A tryptophan lies among a cluster of aromatic side chains on the helices of our target, a serine acetyltransferase from Lactobacillaceae. The site around it is largely hydrophobic, with several lysines and an arginine mixed in. The starting design, a 64-residue minibinder, lays two helices across this surface.

Target: MNRKQLKNKLVQVIMGLDGRVQFSDYVWQDVRLQPEYWSKWLVFIYRLGRINLYYSKPHSVRKKIWRKIYLKLNIKVTEGKLNSHLPASAYIGQGSKFFHPYGVIINSHAYVGGHSVFRHNVTIGNLGQGSQDSPRIEYRASFGSGSTLIGPIHIGHHATTGANAVVTKSFPDYAVIVGVPGKNIRQK

Starting binder: MDEEEIEIIKKAEKYLKELMEIAEEDIKSGGEPSEEDFERAVEILRKMYREMDKFEEKIEEEER

Modelled complex:
């Protein structure tokens, strides 16, 4: 593949993904599949930030330009309009949806697998002791409104948090976690 | 900073101003913006991406 063909593929993947050079319409579908206008902006800005962080050559003119664009949009829309915090360094897998993009606060070292669903006022945060304090949530999670996941926890795939649940320990795949403190109500 | 670098930065600032105008107008509308506004914003960024590709391709040719 010549250099021009590679750069054309990068245009197709401008919407940022999980560290791959080759993008597909899947990235664009991720943004266009968001359920609300402002969810499209949230995901668009987040993916732009990820492109700048992981795919732009350090100290390049491109990185300077994209960083400025990203920061201005992030301040005005994500932080201002949406009262949300979604840093480019946090990992949110493709196919994830924000059914309400408001009040969503995600730590810079959090990991959330793809095809997950966020409602408003979801917090995924650390305990302030370093990068190991951040949650890792596997794919197809469903976060109820107002739920909080805090600390160095591992949450298996297909897990669900109930509204206002406070999750401070690890839970297995398919857990349904409710209450304060969060408890798995899906038992064998 | 050479003239090519200054030129691409000026273009980027123009495109950034257009993007911010779309976002600010849609914020003022109280949450009733059109999908056409978002599609315009995406197209502005695609244009900027193409401009940066041209700039970087020219620099790479000069380094040969």
């Amino acid at each position: 593949m010549n250099r021009k063909q590679l750069k054309n593929k990068l245009v197709q993947v401008i919407m940022g993904l999980d560290g791959r050079v080759q993008f597909s319409d899947y990235v664009w579908q991720d943004v266009r599949l968001q359920p609300e206008y402002w969810s499209k902006w949230l995901v668009f800005i987040y993916r732009l930030g990820r492109i700048n962080l992981y795919y732009s050559k350090p100290h390049s003119v491109r990185k300077k330009i994209w960083r400025k664009i990203y920061l201005k949009l992030n301040i005005k829309v994500t932080e201002g309009k949406l009262n949300s915090h979604l840093p480019a360094s946090a990992y949110i897998g493709q196919g994830s949806k924000f059914f309400h993009p408001y009040g969503v606060i995600i730590n810079s070292h959090a990991y959330v697998g793809g095809h997950s669903v966020f409602r408003h006022n979801v917090t995924i945060g650390n305990l302030g002791q370093g990068s190991q304090d951040s949650p890792r949530i596997e794919y197809r999670a469903s976060f109820g409104s107002g739920s909080t996941l805090i600390g160095p926890i591992h949450i298996g795939h297909h897990a669900t948090t109930g509204a206002n649940a406070v999750v401070t320990k690890s839970f297995p795949d398919y857990a349904v976690i409710v209450g304060v403190p969060g408890k798995n109500i899906r038992q064998k | 900073m050479d003239e090519e670098e200054i030129e691409i930065i000026k273009k980027a600032e123009k495109y950034l101003k257009e993007l911010m105008e779309i976002a600010e107008e849609d914020i003022k509308s109280g949450g009733e913006p059109s999908e056409e506004d978002f599609e315009r914003a995406v197209e502005i960024l695609r244009k900027m991406y193409r401009e940066m590709d041209k700039f970087e391709e020219k620099i790479e040719e000069e380094e040969r």

All structures and effects here come from computation, not from experiment. Each variant makes one change to the running best, which at first is the starting design.

## E24K in helix 1

Problem: The binder's E24 rests against the target's K76 and forms a salt bridge with it. How would E24K change the interaction?

Solution: It is predicted to weaken it greatly. The variant has no reliable bound structure, so its contacts can't be read. Most likely, trading an attraction for two neighboring positive charges is costly. The starting design stays.

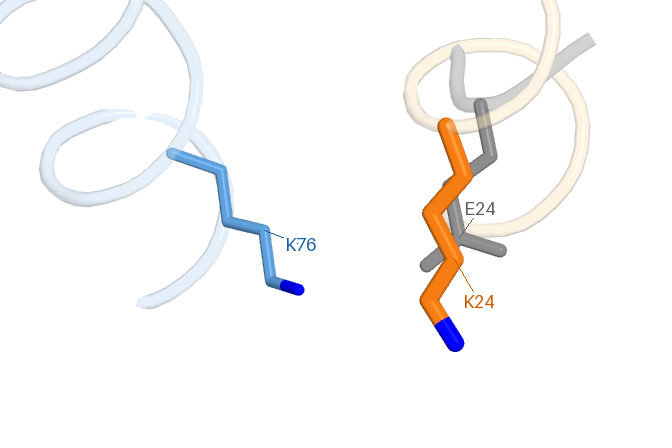
E24K beside the target's K76, with the old side chain in gray, the new one in orange and target residues in blue. In every panel, a dashed line is a polar contact in that particular model; the description keeps to bonds found in a majority of the models.

## E5A in helix 1

Problem: Near the start of the binder, E5 leans on the target's V61. Can the E5A variant out-bind the running best?

Solution: No, the prediction is roughly a tie. Alanine only grazes V61, which suggests that the original contact contributes little. The change isn't kept.

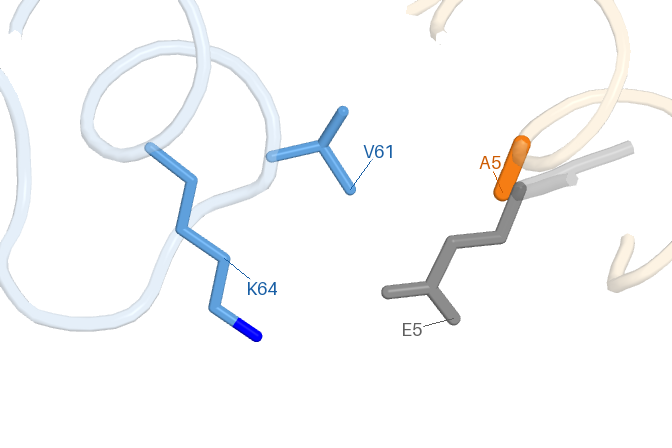
E5A with the target's V61 and K64.

## S34A in the loop

Problem: Consider S34A, in the loop between the binder's helices, where serine just brushes the target's Y37. Does it raise, lower or preserve binding?

Solution: It raises predicted binding by a wide margin. Alanine touches Y37 just as faintly, so the contacts don't explain the gain. It may help shape the turn into helix 2, but that is a guess. S34A joins the running best.

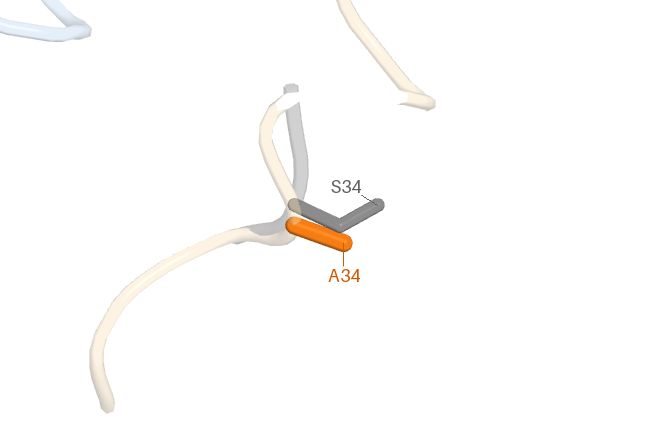
S34A, with no target residue near enough to be drawn.

## F38K in helix 2

Problem: The binder's F38 nestles among the target's V31, Y37, K40, W41 and F44. Suppose we introduce F38K. What happens to binding?

Solution: Predicted binding drops sharply, and no dependable pose emerges. Lysine probably can't replace a flat ring in this aromatic pocket, and it would bring a positive charge close to the target's K40. F38 stays.

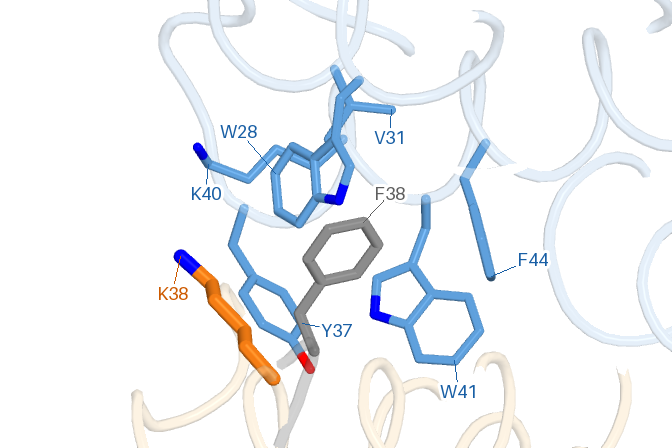
F38K laid onto the earlier design's pose, with the target's W28, V31, Y37, K40, W41 and F44.

## A12Y in helix 1

Problem: The binder's small A12 sits against the target's I65. If we make A12Y, do we lose affinity?

Solution: Yes, predicted affinity falls a long way. Tyrosine still touches I65, and the binder's M48 picks up the target's I69. But the binder's I8 loses I65, and its L45 loses the target's F23. The ring seems too big for a close fit, disturbing both helices. We keep A12.

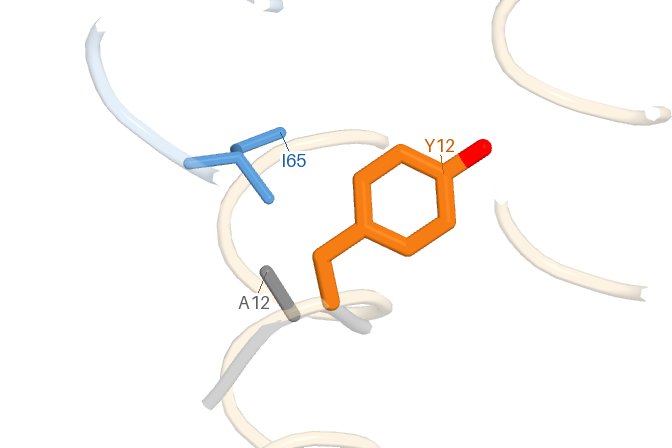
A12Y next to the target's I65.

## L45V in helix 2

Problem: The binder's L45 fits against a hydrophobic patch made of the target's F23, F44, L48, W66 and I69. How would L45V change the interaction?

Solution: It is predicted to strengthen it. Valine gives up I69 but holds the other four, while the binder's M52 shifts from the target's W66 to V61. A shorter side chain may let the helix settle more comfortably, even though it reaches less of the target. L45V is carried forward alongside S34A.

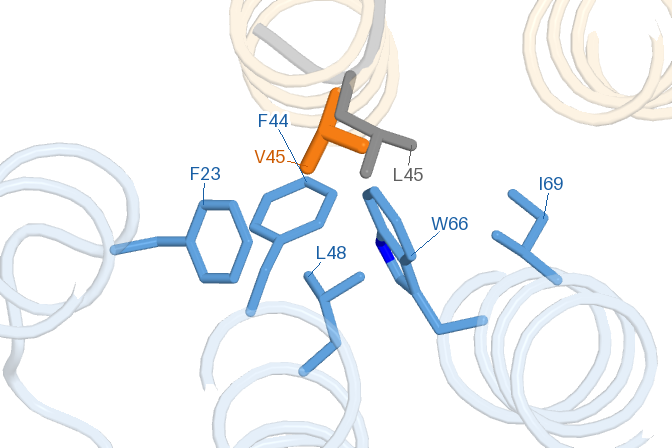
L45V among the target's F23, F44, L48, W66 and I69.

## I8W in helix 1

Problem: The binder's I8 lies against the target's I65. Can the I8W variant out-bind the running best?

Solution: No, it is predicted to fall short. Tryptophan keeps the I65 contact, and the binder's M52 moves back from the target's V61 to W66. The large ring finds no additional partner and may fit less neatly than a compact aliphatic chain. I8 remains.

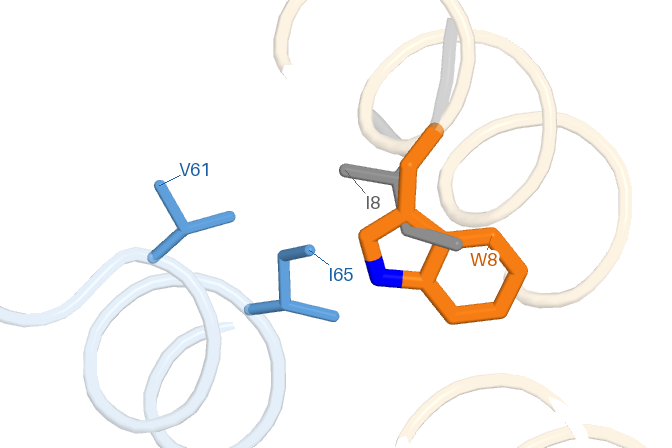
I8W with the target's V61 and I65.

## L16F in helix 1

Problem: Consider L16F, where the binder's leucine touches the target's K68, I69 and K72. Does it raise, lower or preserve binding?

Solution: It lowers predicted binding. Phenylalanine keeps I69 and K72 but loses K68. The binder's I22 also comes off the target's W41, and its M52 comes off V61. Lysine stems offer a greasy surface, and a branched leucine probably fits between them better than a rigid ring does. L16 stays.

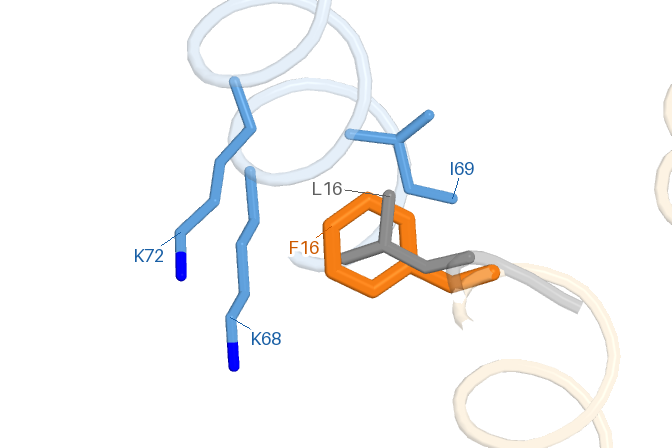
L16F beside the target's K68, I69 and K72.

## D53Y in helix 2

Problem: The binder's D53 forms a salt bridge with the target's R62. What happens to binding if we introduce D53Y?

Solution: Binding is predicted to decrease. Tyrosine reaches the target's V11 instead, and the binder's M52 again trades V61 for W66. The new hydrophobic contact apparently doesn't repay the lost charge pair, so D53 is retained.

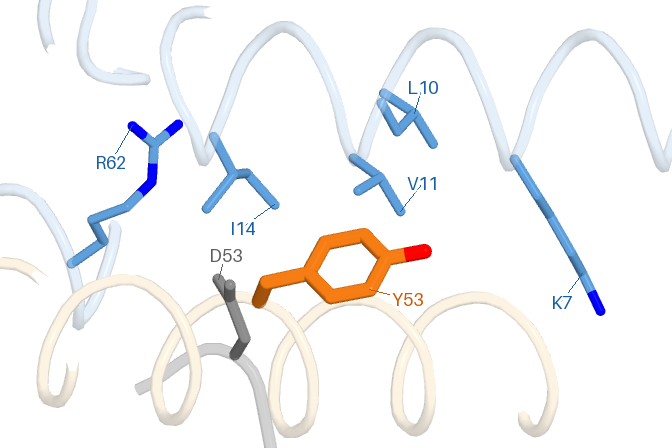
D53Y with the target's K7, L10, V11, I14 and R62.

## M48I in helix 2

Problem: The binder's M48 rests on the target's I65 and W66. If we make M48I, do we lose affinity?

Solution: Yes, computed affinity falls. Isoleucine touches the target's I69 in place of both former partners. The binder's I22 also loses the target's W41, and its V45 loses the target's L48. Methionine's long, flexible chain likely reaches where a stiff, branched one can't. The running best is unchanged.

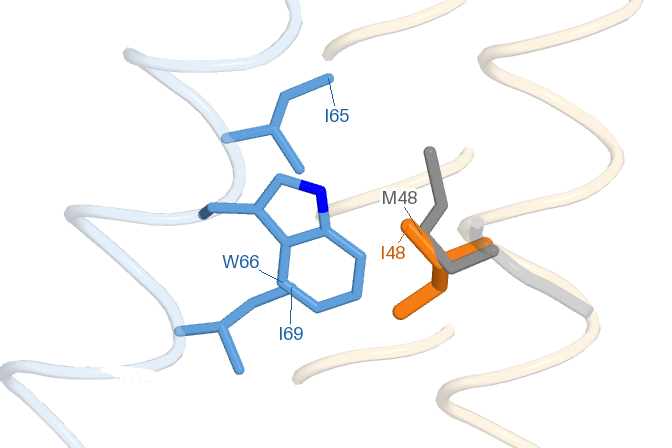
M48I with the target's I65, W66 and I69.

## F38Y in helix 2

Problem: F38Y adds one hydroxyl to the binder ring that contacts the target's V31, Y37, K40, W41 and F44. How would it change the interaction?

Solution: It is predicted to weaken it severely. Tyrosine keeps the first three partners but loses W41 and F44. Three other binder contacts go too: P33 with the target's W38, V45 with the target's L48, and the salt bridge from E35 to the target's K40. Taken with F38K, this suggests a snug pocket that suits a wholly nonpolar ring. Phenylalanine stays.

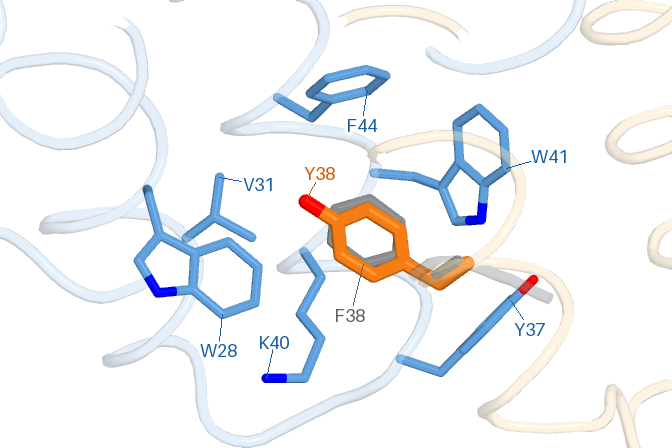
F38Y among the target's W28, V31, Y37, K40, W41 and F44.

## L16Y in helix 1

Problem: We return to the binder's L16, set against the target's K68, I69 and K72. Can the L16Y variant out-bind the running best?

Solution: No, it falls far short in the prediction. Like phenylalanine, tyrosine loses K68 and costs the binder's I22 its contact with the target's W41. The binder's M52 also moves from V61 to W66. Both rings seem to be the wrong shape, and the hydroxyl may add a penalty of its own. We keep leucine.

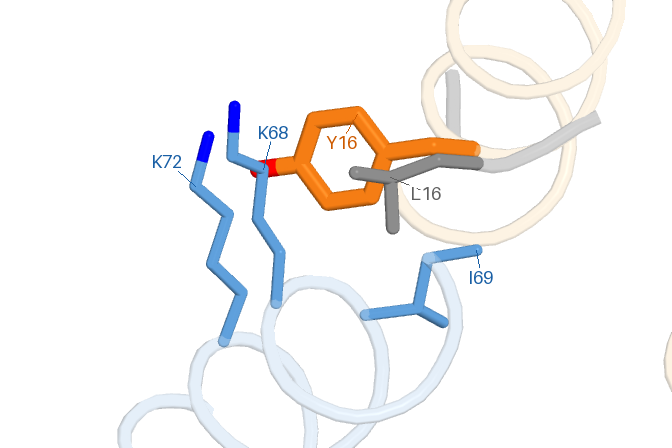
L16Y beside the target's K68, I69 and K72.

## F55L in helix 2

Problem: Consider F55L, where the binder's phenylalanine covers the target's V61. Does it raise, lower or preserve binding?

Solution: It lowers modelled binding. Leucine scarcely reaches V61, and the binder's M52 also leaves that residue for the target's W66. The ring's reach probably matters at this end of the interface, so F55 remains.

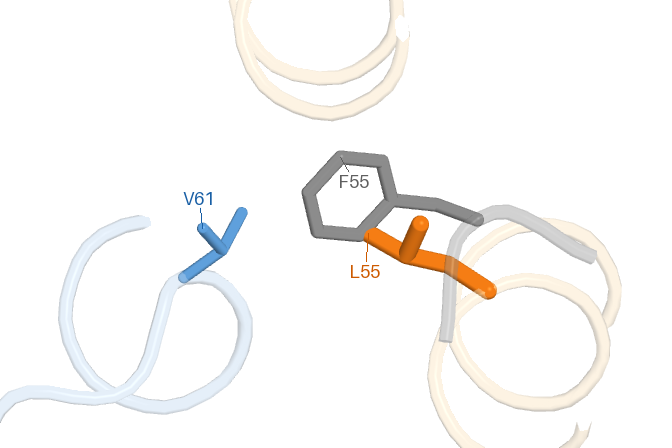
F55L next to the target's V61.

## V45W in helix 2

Problem: The binder's V45 touches the target's F23, F44, L48 and W66. Suppose we introduce V45W. What happens to binding?

Solution: Predicted binding decreases. Tryptophan meets the same four residues, and the binder's M52 swaps V61 for W66. Since valine is favored over both leucine and tryptophan, extra bulk here probably crowds the interface. V45 stays.

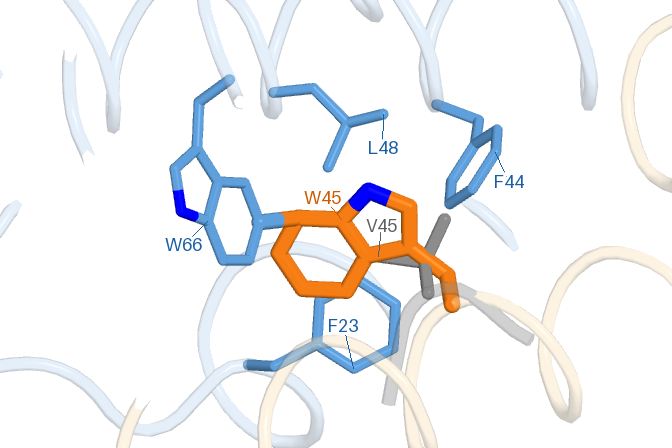
V45W among the target's F23, F44, L48 and W66.

## I8R in helix 1

Problem: I8R puts a charge where the binder's isoleucine meets the target's I65. If we make it, do we lose affinity?

Solution: Yes, predicted affinity falls steeply. Arginine finds no lasting partner on the target. The binder's Y49 gains the target's R62, but its E5, I22 and E35 lose their links to the target's V61, W41 and K40, respectively. A charged group likely makes a poor cover for the hydrophobic I65. The change is dropped.

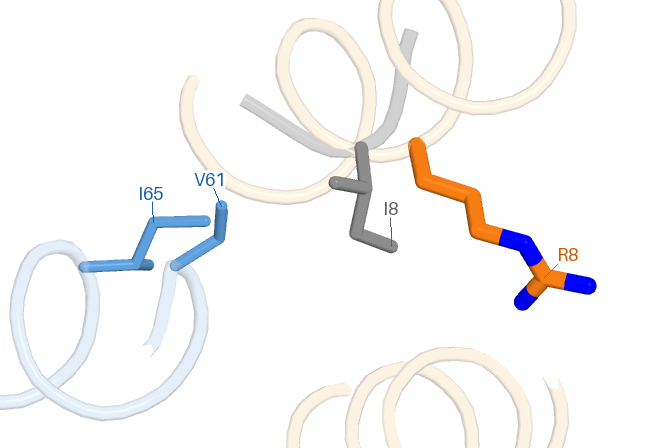
I8R with the target's V61 and I65.

## I8L in helix 1

Problem: I8L replaces that same binder isoleucine, against the target's I65, with its isomer. How would it change the interaction?

Solution: The prediction is that it would barely change it. Leucine keeps I65, suggesting that either medium-sized aliphatic chain will do. The binder's M52 switches from V61 to W66 here too, so that switch alone is unlikely to explain the losses in other variants. The running best keeps I8.

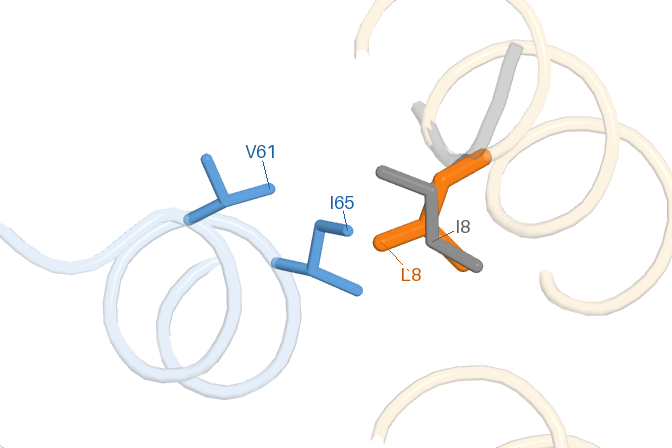
I8L with the target's V61 and I65.

## A23Q in helix 1

Problem: The binder's A23 lies against the target's W41. Can the A23Q variant out-bind the running best?

Solution: No, it is predicted to be much weaker. Glutamine keeps W41 and adds the target's V77, while the binder's M52 gains W66. However, the binder's I22 loses W41, and its E24 and I27 no longer nestle against the target's K76. The longer, polar side chain probably pries this stretch of helix away. A23 stays.

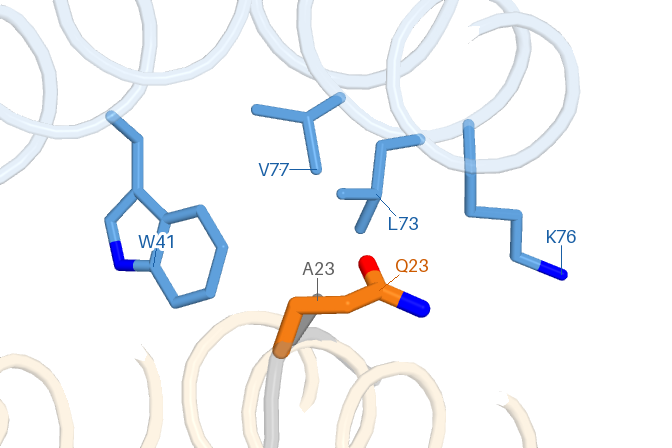
A23Q with the target's W41, L73, K76 and V77.

## The overall best

The best design carries two changes, S34A and L45V. It is predicted to bind far better than the start, and its interface is modelled with confidence.

Final binder: MDEEEIEIIKKAEKYLKELMEIAEEDIKSGGEPAEEDFERAVEIVRKMYREMDKFEEKIEEEER

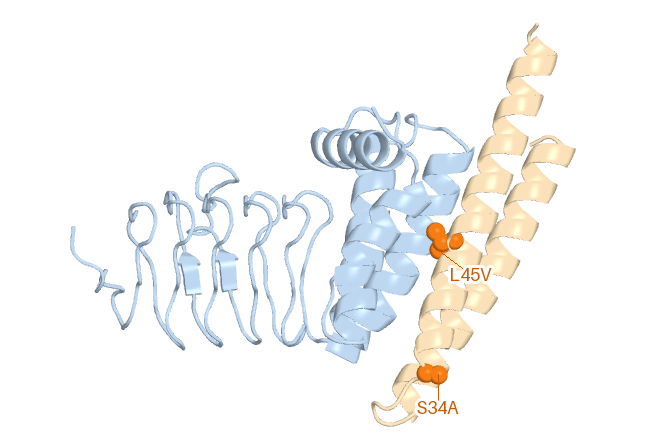
The whole final complex, with the target in pale blue, the binder in pale orange and the side chains that differ from the start as orange spheres.

## What this target wants

The predictions favor a hydrophobic core with closely matched side chains. On the binder's helix 2, that means phenylalanine at 38 for the pocket by the target's W41 and F44, a compact valine at 45, a flexible methionine at 48 for the target's I65 and W66, and phenylalanine at 55 over its V61. On helix 1, it means isoleucine or leucine at 8, leucine at 16, and alanine at 12 and 23, where the helix runs close to the target's I65 and W41.

Around that core, the predictions favor acidic binder residues facing the target's positive charges: E24 for K76 and D53 for R62. They also prefer alanine to serine at the binder's loop position 34, for reasons the contacts don't reveal, while position 5 tolerates trimming to alanine.

The changes they disfavor are aromatic rings at binder positions 8, 12, 16 and 45, positive charges at 8, 24 and 38, and polar additions at 23 and 38, even one as small as the hydroxyl of F38Y.